Student: The target is a UspA domain-containing protein with this sequence: MPPRILVPFDGSEPARAALEYAIELFPDGEFLALTVVDTDSQPVIPNAADEADEEFQEIREEADEQLSGAERIASEHGVSLEKRSRIGPPAQEIIDCAEEGAFDHVVMGSRGRSGVTRLLLGSVAETVVRHSPVPVTVVR

The starting minibinder has 70 residues: PSLIDYAKEAYRKGFNMFIELPEGILLIYDKKENKLYVVEDGEMREVEKSEPELLDLLRDFGADEEELLQ

This is the structural model for those sequences.
Amino acid sequence: MPPRILVPFDGSEPARAALEYAIELFPDGEFLALTVVDTDSQPVIPNAADEADEEFQEIREEADEQLSGAERIASEHGVSLEKRSRIGPPAQEIIDCAEEGAFDHVVMGSRGRSGVTRLLLGSVAETVVRHSPVPVTVVR
Amino acid sequence: PSLIDYAKEAYRKGFNMFIELPEGILLIYDKKENKLYVVEDGEMREVEKSEPELLDLLRDFGADEEELLQ
């Protein structure tokens, strides 16, 4: 069975690099790009049961825009890509997604600092590495 | 073996990894044995307990610090 790879994706350069590396590492893989809209970035928490809620639609549109970058990368490399969005704390939603799906691996980006002697993974990546139910590759 | 070859083997073993691009440095963490490996220039070596950065690197990978301090 082809490996199923979870790739957290927010459209940033680290996230793009992570997806491209994941494709290089698993050229026959099945990829899911997960965008998490952070609740701290929202002025009002939308009512998810009300799909006509204009704030919910704006969040969905933002997530779709971020995921369009992942879709372009996948198309350019000729690989299969599923897209998913969640609303909530990023690290927890990534961990929950990894637990709920039959994923084999998480590949995610992290900002790095040049010239330092210690890896600084950032709070999201560090939390995912510590708590993920599956192996994690961090790409910088 | 290439860096990708090492990464695929580490994946099959369920190890956590960190890769720094474009330099092509791969860190591989064996959580079960609490061991850290560095792949650089086509060679893999275990990071030794005598190396001063070892504990900091292992903490970044979520290592069990109590086992390391024996």

Where do they meet?

Tutor: All structures and binding effects here are model predictions, and experiments might show otherwise. The binder's first strand pairs with a target strand through backbone hydrogen bonds to V136, V138 and R140. Its first helix covers target Y21, L25 and F26, while its second helix reaches target R130 and the loop carrying L119 and L121. Each variant is compared with the parent sequence, the best design so far.

Student: What does I19→L/D60→V do?

Tutor: It is predicted to improve binding and becomes the parent sequence. Binder L19 keeps the contacts with target Y21 and V139, while V60 touches target L121 as well as L119. Valine plausibly suits these leucines better than a charged aspartate, though this pair doesn't separate the changes.

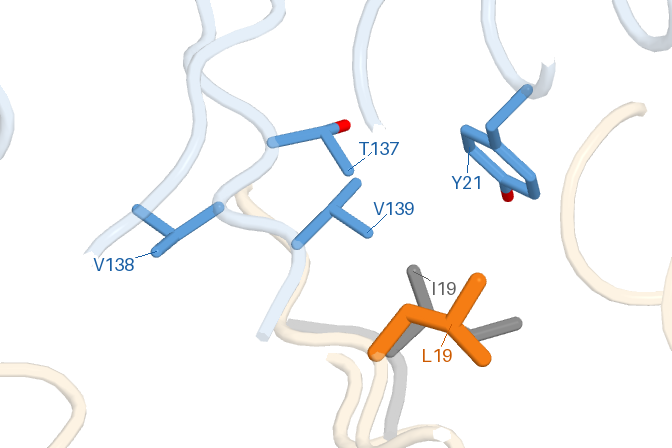
I19→L near target Y21 and V139, with the old side chain gray, the new one orange and target residues blue. The close-ups each come from a single predicted structure, whose polar contacts are dashed; some don't hold up in repeat predictions, and the text doesn't count them.

Student: And N16→F/F18→E/K31→W?

Tutor: It ranks far worse, with no reliable placement on the target. In the parent sequence, N16 hydrogen-bonds to target V136, F18 lies against target L121, V138 and R140, and K31 makes no lasting contact. A charge in that largely nonpolar patch may be costly, but any of the changes could contribute.

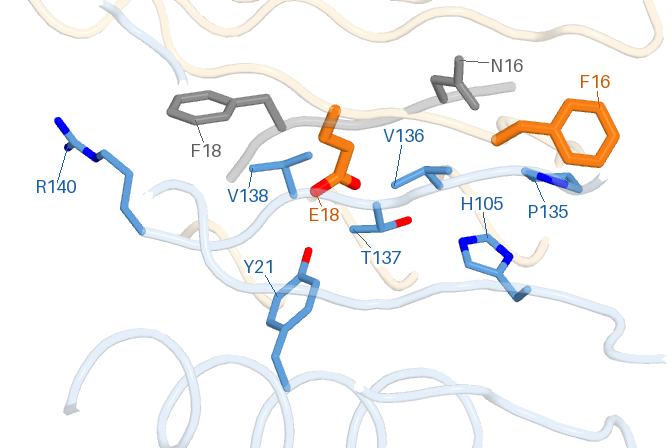
F18→E and N16→F near target V136, V138 and R140.

Student: What about L19→M/V60→M?

Tutor: Predicted affinity is lower. Binder position 19 loses target V139, and position 60 loses target L119. Flexible methionines may fit these spots less snugly than branched side chains.

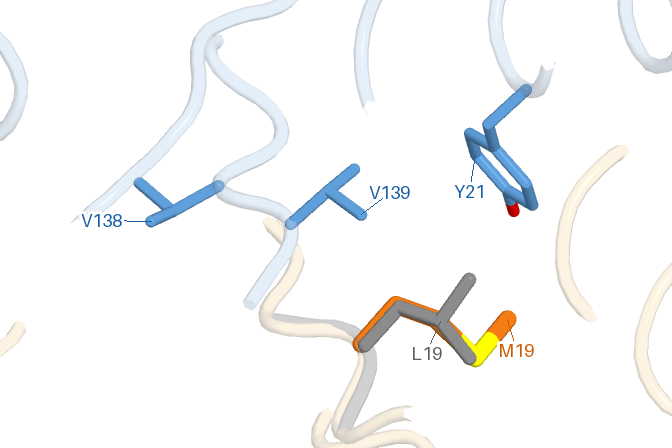
L19→M beside target Y21 and V139.

Student: How does A7→L/G62→E fare?

Tutor: The predicted effect is strongly negative, and the binding arrangement becomes uncertain. Binder A7 only grazes target Y21 and L25, as G62 does target R130. Leucine might crowd the first helix, or the loop might need glycine's flexibility.

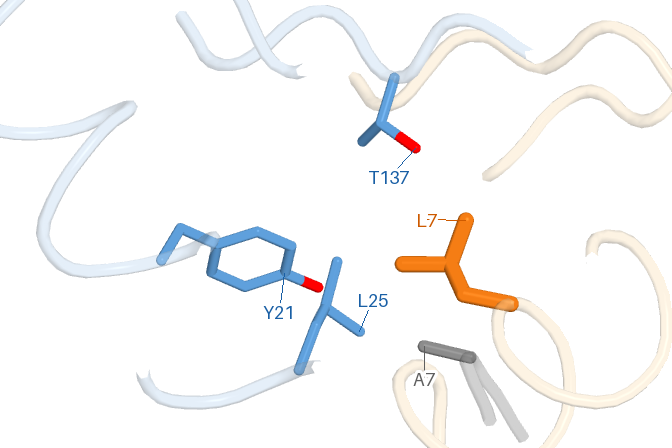
A7→L near target Y21 and L25.

Student: And K8→Q/L19→F?

Tutor: It ranks worse. Binder Q8 adds hydrogen bonds to the backbone of target E24 and L25, but F19 trades target Y21 and V139 for L121 and V138 and loses its strand hydrogen bonds. The ring may be too bulky for the original site.

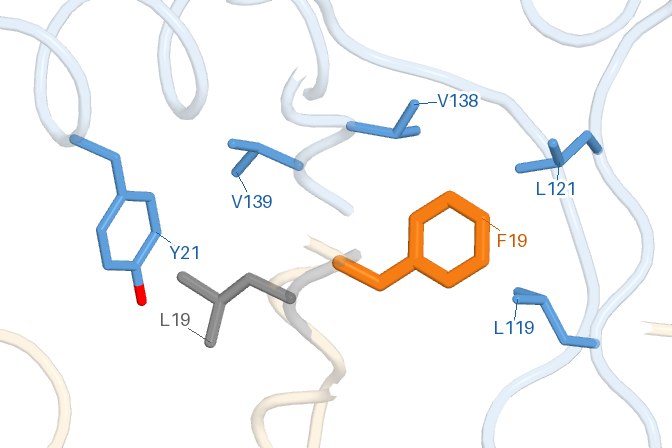
L19→F with target Y21, L121, V138 and V139.

Student: What does K8→L do alone?

Tutor: Predicted affinity is higher, so L8 is carried forward. From the first helix, it touches target F26 as well as L25, probably complementing this hydrophobic patch better than lysine. Nearby, binder I4 exchanges target Y21 for L25.

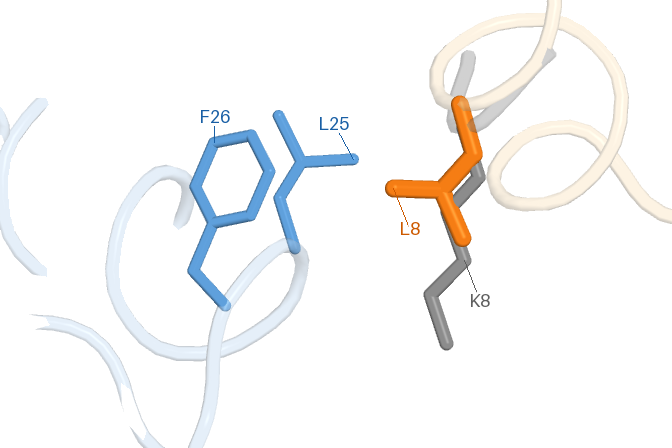
K8→L beside target L25 and F26.

Student: What about going back with L19→I?

Tutor: The predicted effect is about neutral, and L19 stays. Both isomers touch target Y21 and V139 and preserve the strand pairing. That suggests D60→V supplies the gain in the first variant.

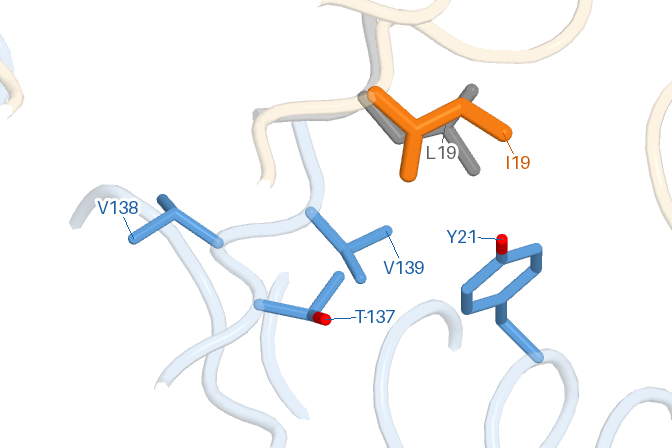
L19→I between target Y21 and V139.

Student: And L19→I/L27→Y/L58→I?

Tutor: This ranks better, and all three enter the parent sequence. On the second strand, Y27 rests against target L119, which leucine only brushes. Binder I58 grazes target R130, while D56 gains contact with target L119 and R59 a backbone hydrogen bond to R130. Since L19→I alone is neutral, the gain probably involves one or both of the others.

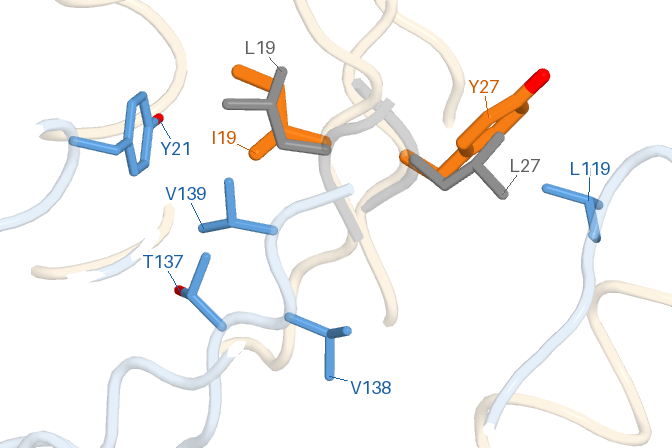
L19→I and L27→Y with target Y21, L119 and V139.

Student: What happens with F18→N/Y27→L?

Tutor: It is predicted to impair binding severely, and no dependable complex emerges. Both rings contact target L119 in the parent sequence, and F18 also covers target L121, V138 and R140. Losing that shared coverage is a likely cause.

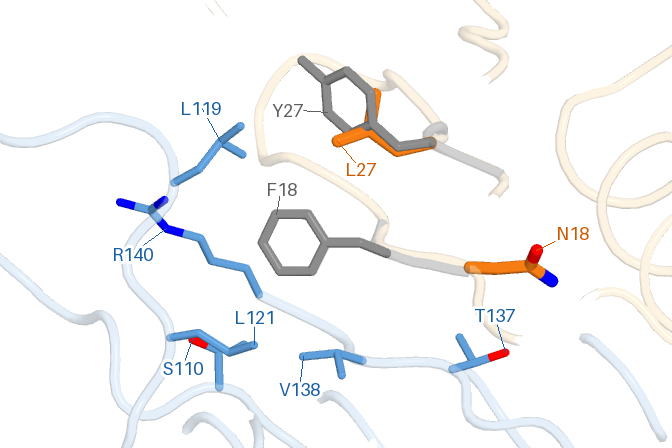
F18→N/Y27→L laid onto the parent sequence's pose, near target L119, L121 and V138.

Student: And F18→S by itself?

Tutor: Predicted affinity is much lower. Serine merely skims target V138 and gives up the ring's other contacts, and binder I19 loses target V139. This isolates position 18, which seems to need more nonpolar bulk than serine offers.

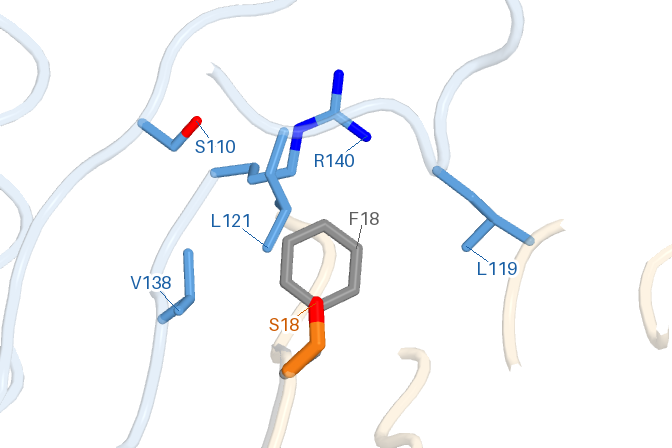
F18→S near target L119, L121, V138 and R140.

Student: How about M17→I?

Tutor: It ranks far worse. Either residue touches target T137 and hydrogen-bonds to the backbone of V136 and V138, so the contacts don't explain the drop.

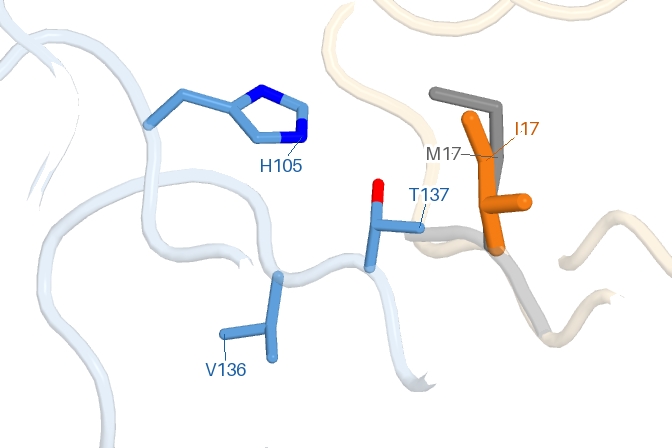
M17→I beside target H105, V136 and T137.

Student: And G14→L/E20→R?

Tutor: The predicted effect is strongly negative. Loop position 14 loses its light touch on target P135, and the binder shifts. R20 now pairs with target V138 and R140, and F18 replaces M17 in pairing with target V136. The strand appears to slip out of register, perhaps because arginine is repelled by target R118 and R140, or because the loop needs glycine.

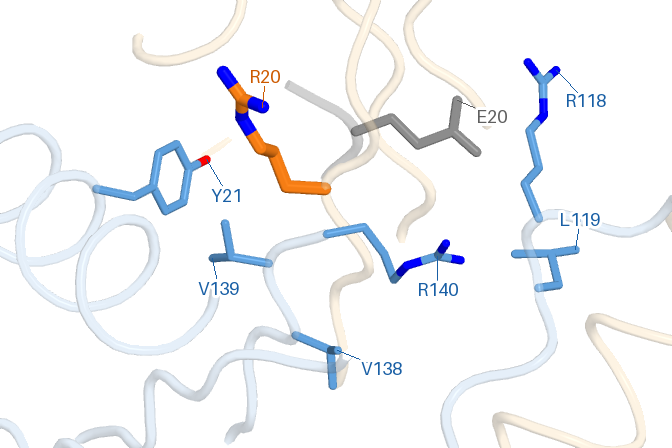
E20→R with target Y21, R118, V138 and R140.

Student: What does L21→E/P52→E do?

Tutor: It is predicted to impair binding greatly. Binder position 21 keeps its backbone bond to target R140 but loses Y21 and puts a negative charge near target E24. Repulsion is plausible, though loop position 52, without steady target contact, could act through the fold.

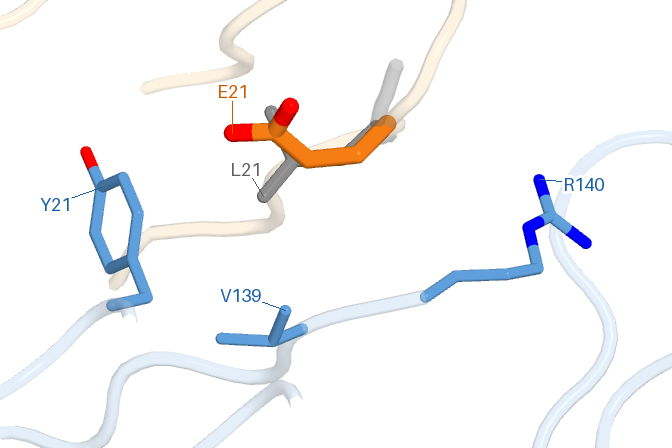
L21→E near target Y21 and R140.

Student: And F18→W/I58→E?

Tutor: Predicted affinity is far lower. W18 keeps target L121, V138 and R140 but loses L119. In the binder's second helix, E58 has no lasting contact, L57 leaves target L119, and R59 loses its bond to target R130. Either the larger ring or the new charge might displace that helix.

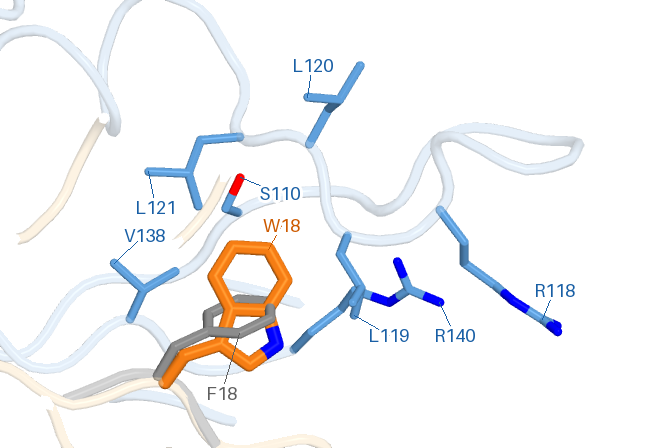
F18→W among target L119, L121, V138 and R140.

Student: What about I4→L/L21→T/F61→R?

Tutor: It ranks far worse and cannot be placed reliably. In the parent sequence, I4 and L21 both contact target Y21, and F61 lightly touches target V129. Disturbing several nonpolar contacts together may be responsible.

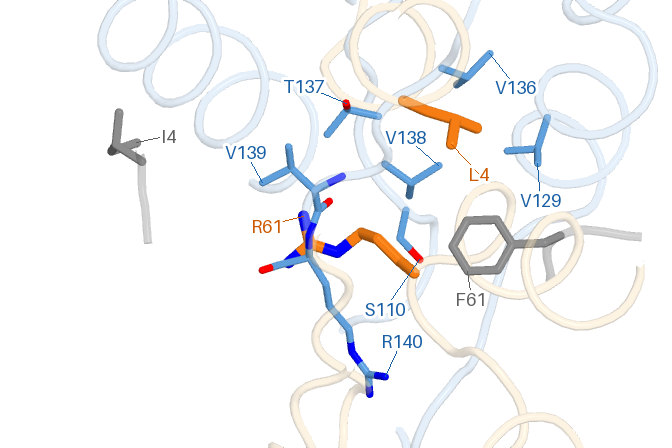
I4→L and F61→R laid onto the parent sequence's pose, with target V129, V138 and V139.

Student: And M17→Q/I58→S?

Tutor: The predicted effect is again strongly negative. Q17 only brushes target V136, losing methionine's strand bonds and its contact with target T137, while S58 no longer grazes target R130. Polar replacements may destabilize the strand, the helix or both.

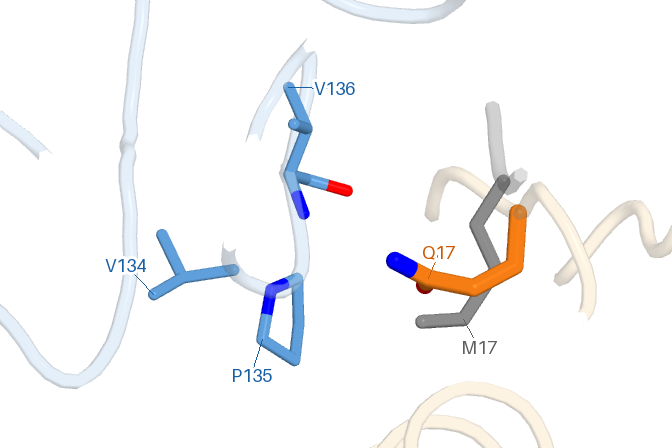
M17→Q near target V134, P135 and V136, with the old binder laid onto the new pose.

Student: How does F18→I/R59→Q compare?

Tutor: It is predicted to improve binding, and both changes are kept. I18 touches only target L121 and R140, and Q59 retains the backbone bond to target R130. Elsewhere, binder N16 and D56 gain hydrogen bonds to the backbone of target V129 and L119, respectively. A compact hydrophobe may let its neighbors settle, or glutamine may ease repulsion near R130; neither change is isolated.

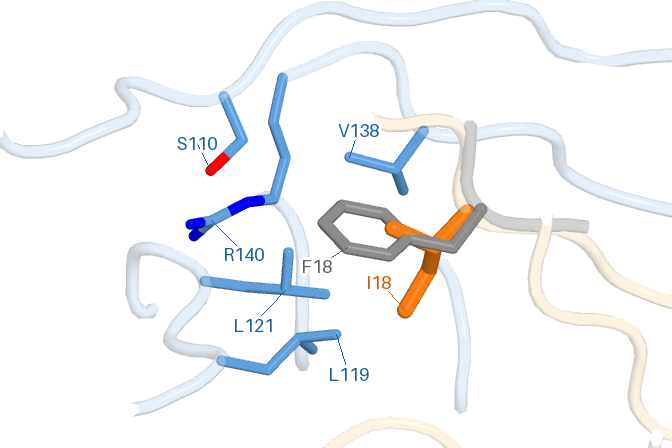
F18→I near target L119, L121 and R140.

Student: And N16→Y/V60→E?

Tutor: Predicted affinity is about unchanged, so the parent sequence stands. Y16 swaps hydrogen bonds for packing against target V129, P135 and V136. E60 forms a salt bridge with target R140 and a hydrogen bond to L121's backbone, but binder Y27 and D56 lose target L119. Gains and losses may cancel.

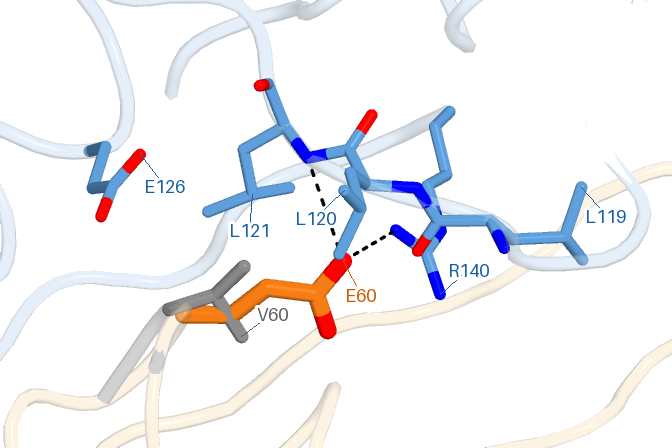
V60→E with target L119, L120, L121 and R140.

Student: What about I58→H/F61→N?

Tutor: It ranks far worse. N61 only skims target V129, where phenylalanine now sits closely, and H58 loses the light contact with target R130. The second helix probably needs nonpolar side chains at one or both positions.

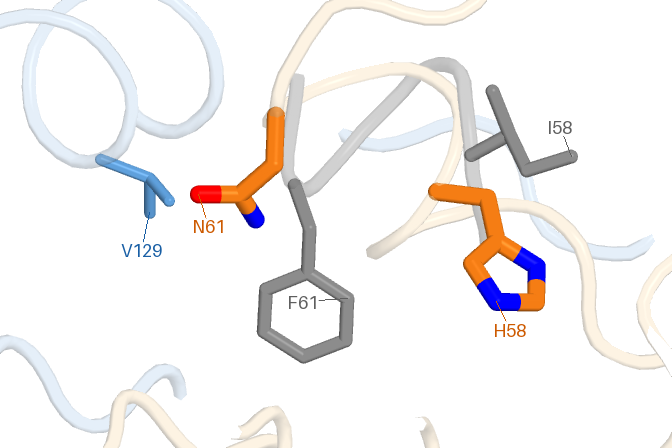
I58→H/F61→N with target V129.

Student: Which design is best overall?

Tutor: The one carrying K8→L/F18→I/L27→Y/L58→I/R59→Q/D60→V. It ranks far better than the start and has a confidently predicted interface: PSLIDYALEAYRKGFNMIIELPEGILYIYDKKENKLYVVEDGEMREVEKSEPELLDLIQVFGADEEELLQ

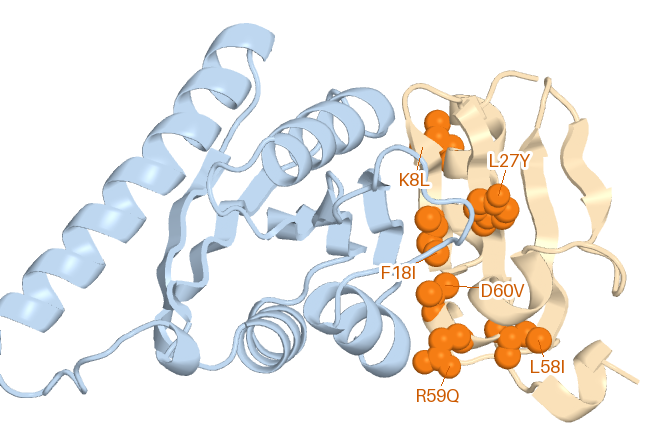
The whole final complex, with the target pale blue, the binder pale orange and side chains that differ from the start as orange spheres.

Student: So what does this target want from a binder?

Tutor: The predictions favor a strand paired in register with target V136, V138 and R140. On it, they favor methionine at binder position 17, a hydrophobe such as isoleucine or phenylalanine at 18, and isoleucine or leucine at 19. On one flank, binder I4, L8 and Y11 cover target Y21, L25 and F26. On the other, binder Y27, D56, L57 and V60 meet the target's L119 loop, and F61 meets target V129. Positions 16 and 60 tolerate different chemistry, at least together.

The clearest things to avoid are serine at 18 and isoleucine at 17. Combined changes also caution against other polar residues at 17, 18, 21, 58 and 61, tryptophan at 18, phenylalanine or methionine at 19, and arginine at 20, though there the blame cannot be assigned to a single change.